# Notebook: a 72-residue minibinder against a rubrerythrin diiron-binding domain-containing protein

The target is a rubrerythrin diiron-binding domain-containing protein from Candidatus Thorarchaeota.

Target sequence: MELGTLGAVLKFALDIENRACSFYELACSATTNPNLVAQFEELVQRGQKRIETLMRIRREHTTEMILEPITGLNSDTYNPITAIPEGGDEGTLQLVAVAIETELRDFYTAAAIKIGFLSEVAYSFEQLADENSEAIQHLSRGF

Starting binder: MSSSERSTAEEHARAALQKIRQAAERDDLEKAFLLARLLRRVVKNFDSPEIRRILREKRRIEAEVERRAAAR

Predicted complex (target, then binder):
């Protein structure tokens, strides 16, 4: 689906952030490795703050929600896989987490470019993408 | 895309490929297909000789797994 407005972009962002948080919450129960549990708990907390940030942006930019200056941003390109692997395989949980963070980073990077006309919002999206990059790097240390 | 990010993606792709092999060896076909989808996601923005080699091997294993699934 084409995300043609800031409102559509934020609605999709909230959807994928909630799905990512749901994965990380369930992943905490899917492994007994304390380092992974701690990482997933941190990502849940991070995700809750990211959702709050997106909701604040929506409240602060009400008049921009319906403008359609956005082209070339498609939600199908950025839809993360959030399936919980059966059996609690730690390596597979880490790969799912890396894939989620990669999709989110790619989405916010692309969205920030497309909404450059709203510099404050674009900056917020760049910061969200940077957090995803940091998580990828941190998760990669476990390989 | 930086060379550090490509190197990280290559590392993730190698790990995923190894797990695909392991899942296929255990006849865990659903896990093998999940891991193959994850591998594609991790490398979708990169192109390198290493990534192309890994994707060729993934396709070979997928074809083998598909033949086994079809024989059931």
């Amino acid at each position: 689906m084409e995300l043609g407005t800031l409102g559509a972009v934020l609605k999709f962002a909230l959807d994928i952030e909630n799905r990512a948080c749901s994965f990380y919450e369930l992943a905490c129960s899917a492994t007994t490795n304390p380092n992974l549990v701690a990482q997933f708990e941190e990502l849940v907390q991070r995700g809750q703050k990211r959702i709050e940030t997106l909701m604040r942006i929506r409240r602060e930019h009400t008049t921009e929600m319906i403008l359609e200056p956005i082209t070339g941003l498609n939600s199908d390109t950025y839809n993360p896989i959030t399936a919980i692997p059966e059996g609690g395989d730690e390596g597979t949980l880490q790969l799912v987490a890396v894939a989620i963070e990669t999709e989110l980073r790619d989405f916010y990077t692309a969205a920030a470019i497309k909404i450059g006309f709203l510099s404050e919002v674009a900056y917020s999206f760049e910061q969200l993408a940077d957090e995803n990059s940091e998580a990828i790097q941190h998760l990669s240390r476990g390989f | 895309m930086s060379s550090s990010e490509r190197s990280t993606a290559e590392e993730h792709a190698r790990a995923a490929l190894q797990k695909i092999r392991q899942a296929a060896e255990r006849d865990d076909l659903e896990k093998a297909f999940l891991l193959a989808r994850l591998l594609r996601r991790v490398v979708k923005n990169f192109d390198s000789p290493e990534i192309r080699r890994i994707l060729r091997e993934k396709r070979r294993i997928e074809a083998e797994v598909e033949r086994r699934a079809a024989a059931r």

Nothing here was measured at the bench: the structures are computed, and so is every call of stronger, weaker or equal.

Mutant 1. The starting design is the reference, and this mutant carries three swaps on the binder: A16F, V42S and K44H. It is predicted to underperform the reference by a wide margin. In the reference, A16 on the first helix rests against the target's L95, V42 on the second helix packs on A99, and K44, in the loop after that helix, forms a salt bridge with E103 and lies against D106. The modelled mutant has no reliable placement on the target, so its new contacts can't be read. Histidine is mostly uncharged at neutral pH, so K44H may weaken the pairing with E103, but the three swaps can't be separated. The reference stays.

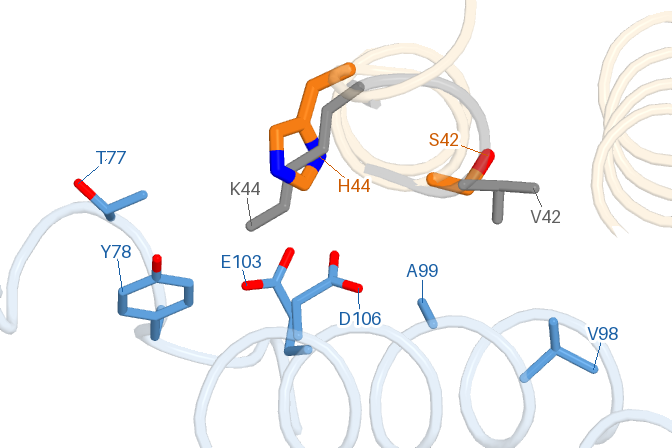
Close-up of K44H and V42S laid onto the earlier design's pose, with old side chains gray, new ones orange and target residues blue, including V98, A99, E103 and D106. In every panel, a dashed line is a polar contact in that particular model; some don't hold up in repeat predictions, and the text doesn't count them.

Mutant 2. The single swap is H12N, on the first helix. Set against the reference, this is predicted to be a far weaker binder of the target. H12 packs on the target's V98, S140 and F143 and also hydrogen-bonds to S140. With asparagine there, the computed complex loses its dependable pose. Asparagine can still hydrogen-bond, but it is smaller and has no ring, so the likely cost in this background is packing against V98 and F143. The reference is unchanged.

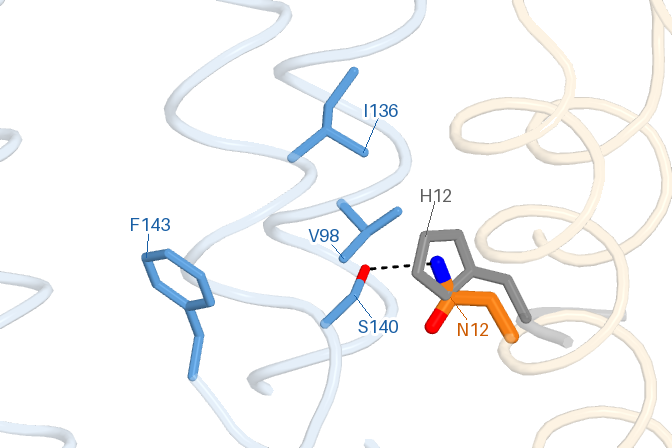
Close-up of H12N with the target's V98, I136, S140 and F143.

Mutant 3. Three swaps go in together: T8G on the first helix, with R41N and V42A on the second. With these applied, binding is expected to go down sharply. T8 only grazes the target's I136 and S140. R41 does much more: it hydrogen-bonds to the backbone of N79, packs on I81 and forms a salt bridge with E103. V42 packs on A99. None of the replacements can be placed with confidence. Asparagine is shorter than arginine and uncharged, so the loss of the E103 salt bridge is a plausible contributor, though the swaps are not isolated. The reference carries on.

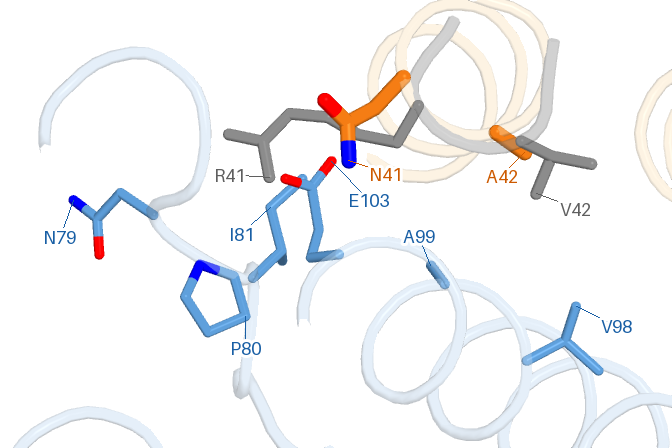
Close-up of R41N and V42A laid onto the earlier design's pose, with target residues including N79, I81, A99 and E103.

Mutant 4. The swap is E5G, near the start of the first helix. Predicted strength versus the reference: much weaker. The contacts offer no explanation, because E5 has no lasting contact with the target in the reference, and the mutant's own pose is too uncertain to interpret. One possibility lies within the binder itself: glycine is flexible and tends to loosen a helix. That remains a guess. The reference is kept.

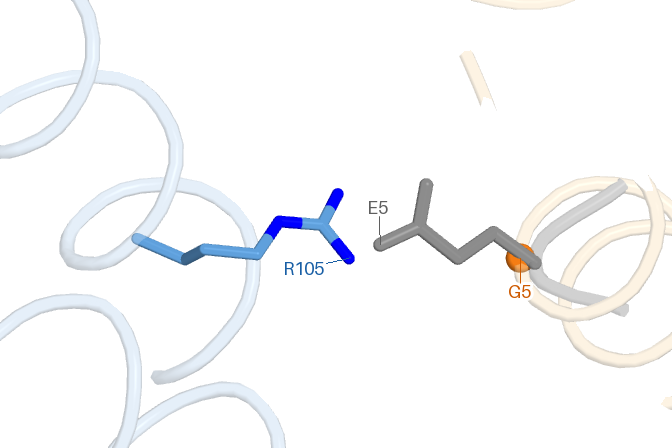
Close-up of E5G laid onto the earlier design's pose, with the target's R105.

Mutant 5. R41Q is made alone, on the second helix. The prediction has it falling far short of the reference. R41 reaches three parts of the target: the backbone of N79, the side chain of I81 and the acidic E103. Glutamine is polar and can hydrogen-bond, but it has no charge to offer E103. The missing salt bridge is the simplest inference for the drop, although the model gives no trustworthy mutant pose to check it against. The reference holds.

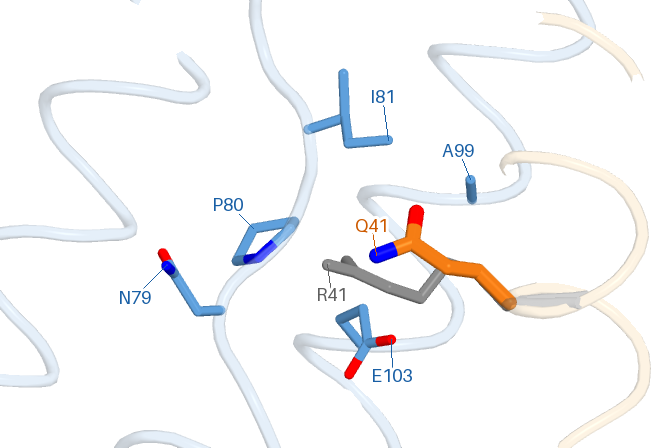
Close-up of R41Q with target residues including N79, I81, A99 and E103.

Mutant 6. The swaps are A16M on the first helix, with K44R and N45D side by side in the loop after the second. This is predicted to be a much weaker binder than the reference. In the reference, A16 touches L95, K44 pairs with E103 and lies against D106, and N45 hydrogen-bonds to D106. Where these side chains end up in the mutant is unclear. K44R keeps the positive charge, whereas N45D sets a negative charge near the target's own D106, where repulsion is likely. The set was tried only as a whole, so no swap can be singled out. The reference remains.

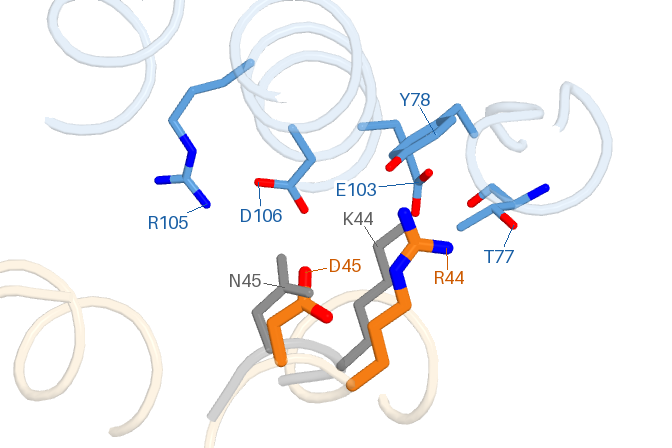
Close-up of K44R and N45D laid onto the earlier design's pose, with target residues including E103, R105 and D106.

Mutant 7. T8I on the first helix is combined with L34R and R41M on the second. Binding is predicted to drop steeply. T8 and L34 have only marginal contact in the reference, with I136 and S140 for the first and I81 for the second. R41 holds the N79 backbone, I81 and E103. No firm pose emerges for the mutant. Methionine could still pack on I81 but cannot form a salt bridge with E103, which may account for part of the loss; the other two swaps may contribute as well. The reference stands.

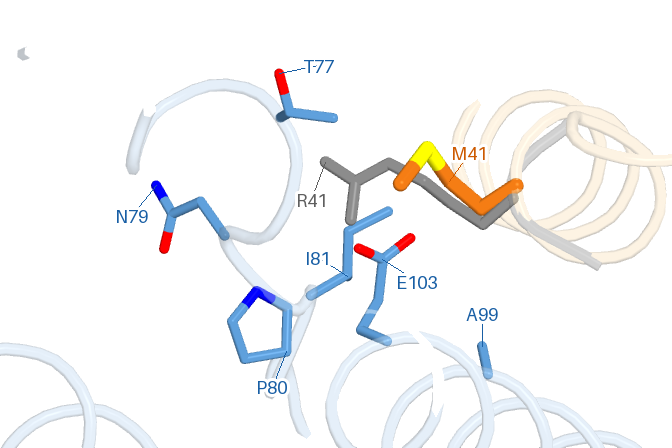
Close-up of R41M laid onto the earlier design's pose, with target residues including N79, I81, A99 and E103.

Mutant 8. One loop residue changes: K44E. Against the reference, the computed call is far weaker. K44 is a positive side chain facing two acidic target residues, with a salt bridge to E103 and packing on D106. Glutamate reverses that charge. Like charges repel, so attraction has probably become repulsion, and the model no longer finds a position it can stand behind. The reference is retained.

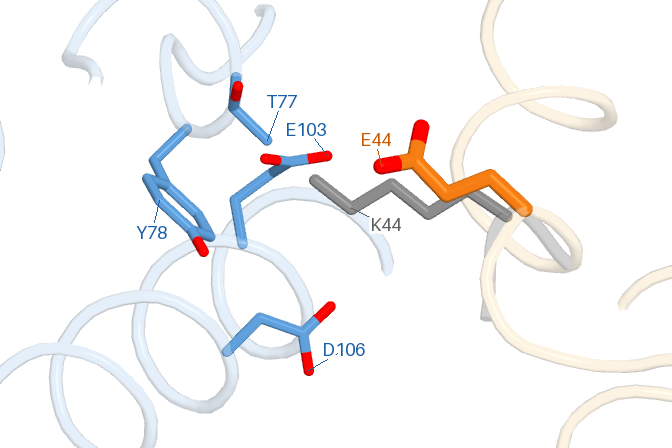
Close-up of K44E laid onto the earlier design's pose, with the target's T77, Y78, E103 and D106.

Mutant 9. The neighboring loop residue is swapped: N45G. It is predicted to do far worse than the reference. N45 has one listed contact, a hydrogen bond to the target's D106. Glycine has no side chain with which to make it, and that is the likely reason for the decline, though the mutant's placement is too unsure to show what replaces it. The reference does not move.

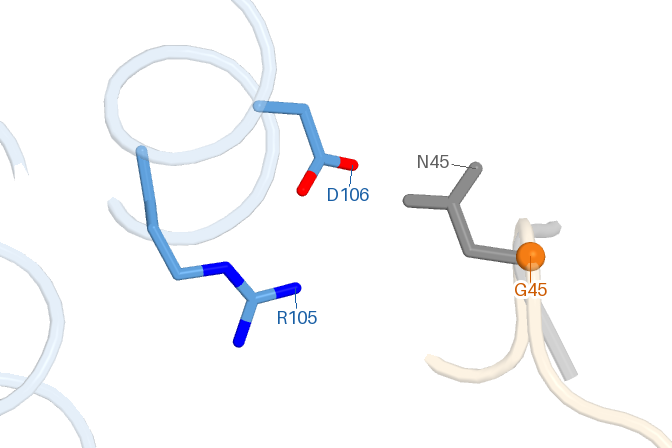
Close-up of N45G with the target's R105 and D106.

Mutant 10. The swap is L35F, on the second helix. The mutant is predicted to be a weaker binder than the reference. This time the pose can be read, and it has shifted. L35 packs on the target's T92; F35 packs on A99 and E103 instead. Elsewhere, K19 on the first helix loses its packing on L95. Phenylalanine is larger than leucine but just as nonpolar, so it brings nothing that could hydrogen-bond with T92. The reference stays in place.

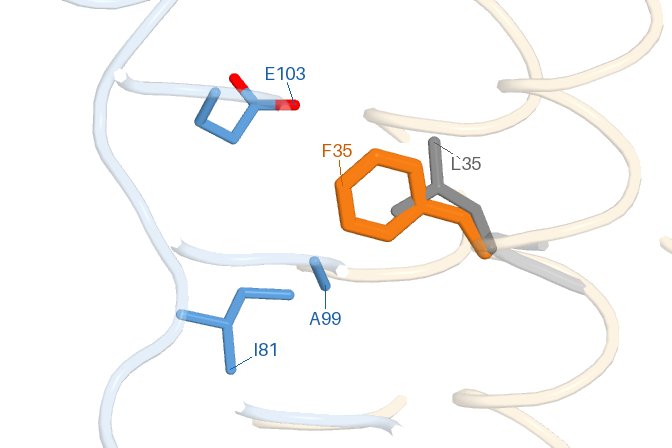
Close-up of L35F with the old binder laid onto the new pose, showing the target's I81, A99 and E103.

Mutant 11. H12N and A13G on the first helix are combined with L34Y on the second. Binding is expected to go up, and this mutant becomes the reference. N12 keeps the hydrogen bond to S140 but not H12's packing. Position 13 has no steady target contact before or after. The larger change is at 34, where leucine only brushed I81: Y34 packs on I81 and P85 and hydrogen-bonds to the backbone of A83. T8 gains a hydrogen bond to Q137, while A16 loses L95 and L38 loses I81. The broad tyrosine ring may suit this nonpolar patch, but the gain belongs to the set. H12N alone was predicted to be harmful, so its effect depends on its surroundings.

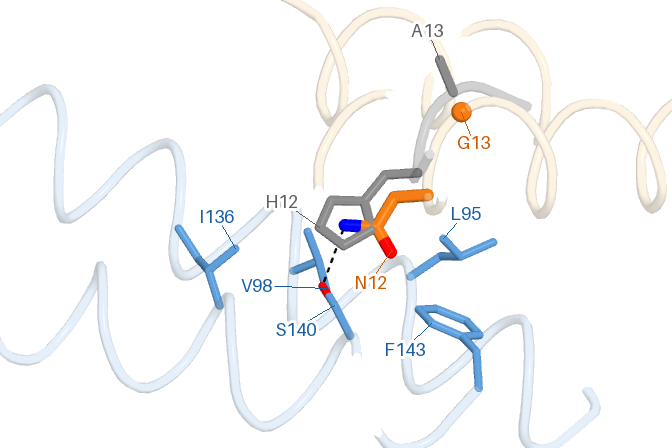
Close-up of H12N and A13G with target residues including V98, I136, S140 and F143.

Mutant 12. Position 34 changes again, with Y34F. Versus the reference, the prediction reads stronger, so F34 is carried forward. Removing the hydroxyl costs the hydrogen bond to the A83 backbone. The ring still packs on I81 and P85, and now on V96 too. All three are nonpolar, and the added contact with V96 may more than repay the lost hydrogen bond. The reference now has N12, G13 and F34.

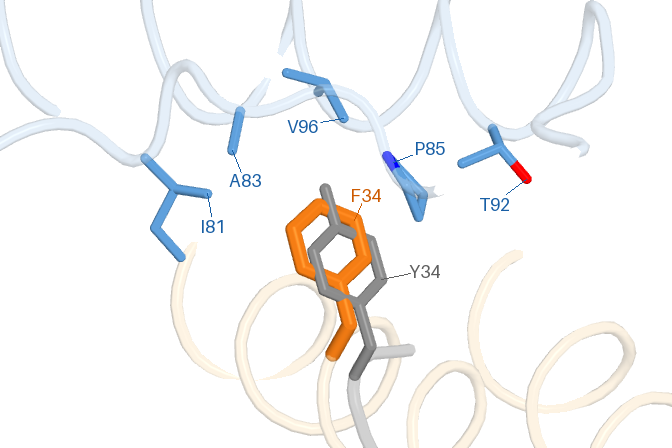
Close-up of Y34F with the target's I81, A83, P85, T92 and V96.

Mutant 13. S4P and A16I on the first helix come with L38M on the second. The set is predicted to fall well below the reference. S4 has slight contact with Q137, A16 rests on L95, and L38 packs on L95 and V96. The mutant's pose is not dependable enough to show the new contacts. Isoleucine is much bulkier than alanine and may crowd the first helix against L95, but the proline and methionine are equally open to suspicion. The reference is untouched.

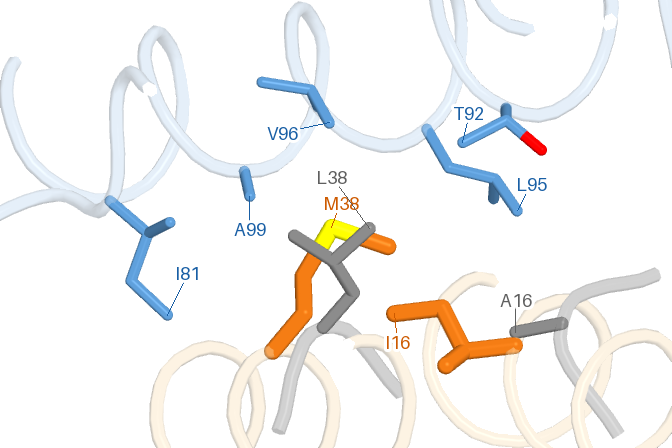
Close-up of L38M and A16I with target residues including I81, L95, V96 and A99.

Mutant 14. The swap is L35Y, on the second helix. It is predicted to be a stronger binder of the target than the reference, and it takes over that role. L35 had little hold on T92; Y35 both packs on it and hydrogen-bonds to it. Nearby, A15 now packs on L95, while K31 packs on P85 and hydrogen-bonds to the backbone of E86. Tyrosine combines a ring with a hydroxyl, which probably suits T92 better than a purely nonpolar side chain does.

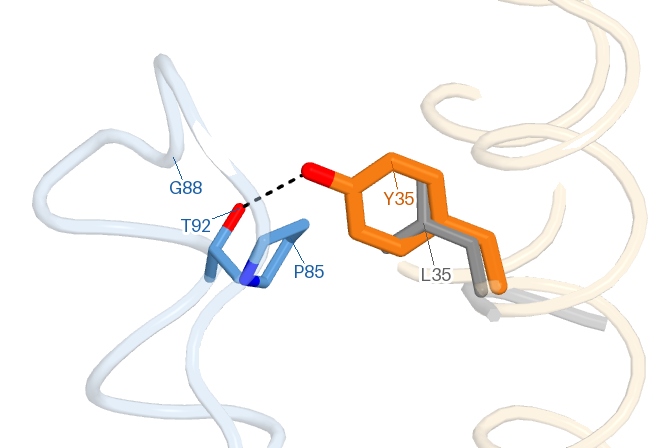
Close-up of L35Y with the target's P85, G88 and T92.

Mutant 15. S4A is made near the start of the first helix. Binding is expected to stay flat. S4 scarcely meets the target's Q137, and A4 does the same. Serine's hydroxyl has no listed hydrogen bond to the target, so there was probably little to lose. With no gain to carry forward, S4 stays in the reference.

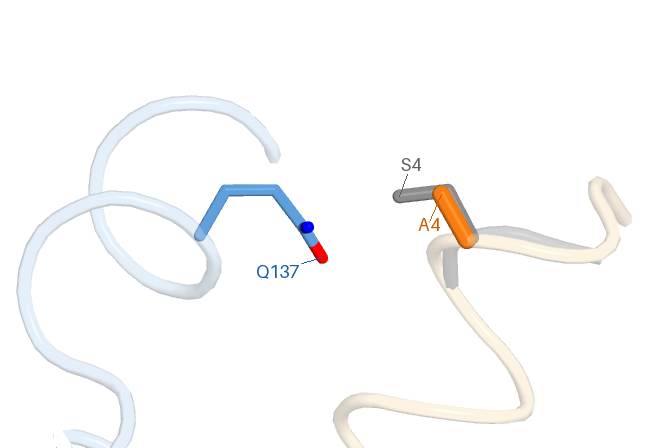
Close-up of S4A with the target's Q137.

Mutant 16. F34Y puts tyrosine back at position 34, now beside Y35. Compared with the reference, the predicted binding is equivalent. F34 packs on I81, P85 and V96. Y34 keeps the first two, exchanges V96 for A83 and regains the hydrogen bond to the A83 backbone. The nonpolar contact and the polar one appear to be worth about the same here, so the advantage predicted earlier for phenylalanine does not show up in this background. The reference keeps F34.

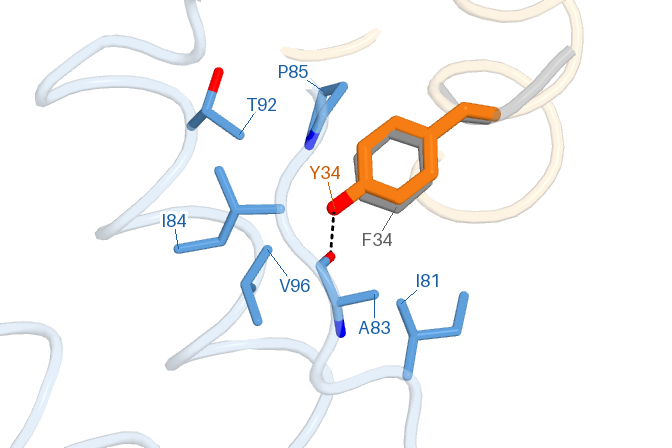
Close-up of F34Y with target residues including I81, A83, P85 and V96.

Mutant 17. E5H on the first helix joins K31S and Y35Q on the second. It is predicted to trail the reference by a large margin. H5 brushes S133 and Q137 much as E5 did. S31 loses both the packing on P85 and the hydrogen bond to the E86 backbone. Q35 keeps its hydrogen bond to T92 but not the packing. Further away, A15 leaves L95, R41 stops packing on E103, and K44 loses its salt bridge with D106 while gaining a hydrogen bond to the T77 backbone. Serine is too short to replace lysine's reach, a likely part of the loss, though the swaps were not separated. The reference stays.

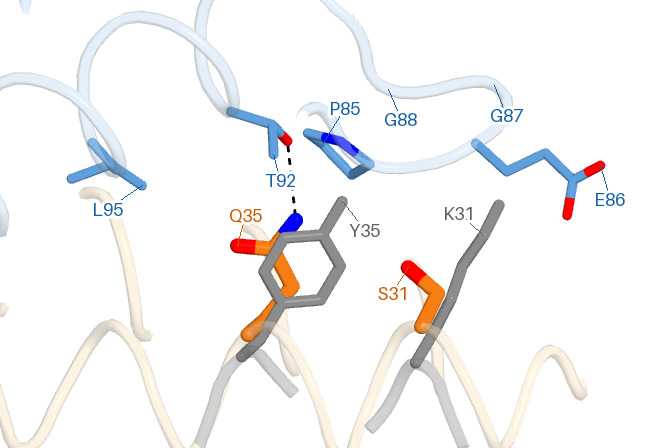
Close-up of Y35Q and K31S with target residues including P85, E86, T92 and L95.

Mutant 18. R41Q is tried again, now on the improved reference. Binding is predicted to go down, though less drastically than when the same swap was made in the starting design. Here the pose is readable. Q41 still hydrogen-bonds to the N79 backbone and packs on I81, and it adds A99, but both the salt bridge and the packing with E103 are gone. F34 gains I84, and R37 gains a hydrogen bond to the N79 backbone. These additions do not make up the difference, which points to the lost charge pairing. R41 remains in the reference.

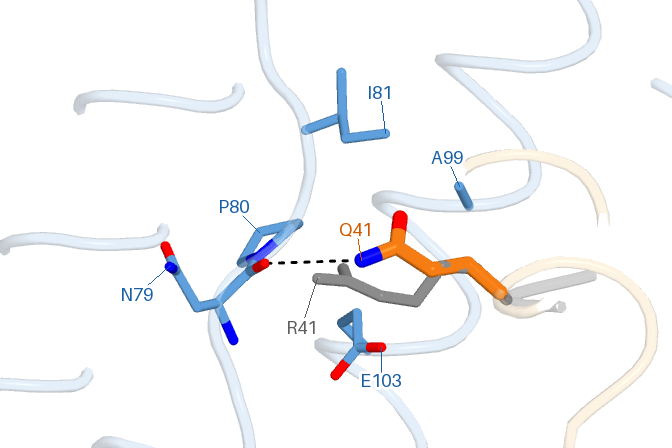
Close-up of R41Q with target residues including N79, I81, A99 and E103.

Mutant 19. Y35D replaces the tyrosine on the second helix. The mutant is predicted to match the reference. D35 has only faint contact with T92, losing both the packing and the hydrogen bond. K31 steps in, packing on T92 and hydrogen-bonding to it, but gives up the E86 backbone; R41 also loses its packing on E103. Lysine's new contacts may offset what tyrosine gave up. The reference keeps Y35.

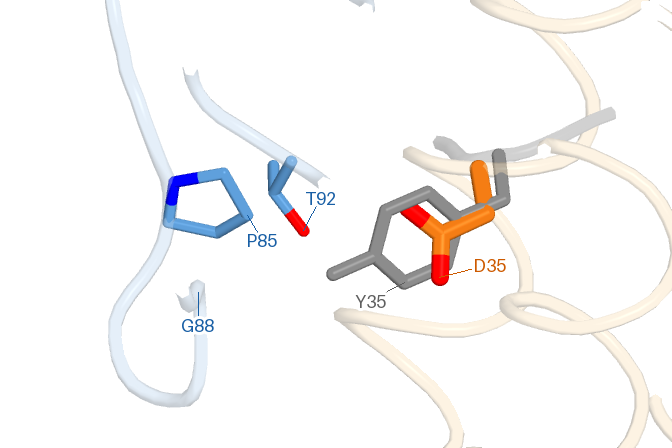
Close-up of Y35D with the target's P85, G88 and T92.

The best design overall is therefore the reference set by L35Y. It differs from the starting binder by H12N, A13G, L34F and L35Y, and is predicted to bind far more strongly.

Final binder: MSSSERSTAEENGRAALQKIRQAAERDDLEKAFFYARLLRRVVKNFDSPEIRRILREKRRIEAEVERRAAAR

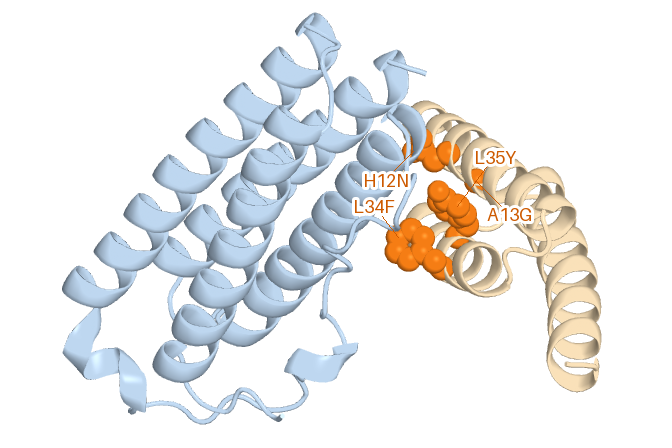
The whole final complex, with the target pale blue, the binder pale orange, and the side chains that differ from the start shown as orange spheres.

What this target wants from a binder, as far as the predictions go, is positive charge at one end of the second helix and nonpolar or aromatic surface along it. Near the target's E103 and D106, they favor arginine at 41 and lysine at 44. R41Q is predicted to weaken binding in both backgrounds, and K44E to do so severely. Arginine at 44 was tried only in company, so it remains open. Asparagine at 45 is favored for its hydrogen bond to D106; glycine fares badly there, and aspartate came only within a losing set.

At 34, an aromatic ring is favored against I81 and P85, with phenylalanine and tyrosine about equal in the final background. At 35, tyrosine does well beside T92 and aspartate matches it, while phenylalanine was predicted to be worse than leucine in the starting design. Lysine at 31 appears useful for reaching P85 and the E86 backbone, though its loss was tested only alongside other swaps.

On the first helix, small alanines at 15 and 16 lie against L95. Every larger residue tried at 16 sat in a losing set, which advises caution without proving the point. K19 pairs with D89 and was never varied. N12 hydrogen-bonds to S140 in the final design, yet H12N alone was predicted to hurt, so it should not be copied without its companions; the separate effect of G13 is unknown. Position 4 tolerates alanine. Glycine at 5 is best avoided, even though the contacts do not say why.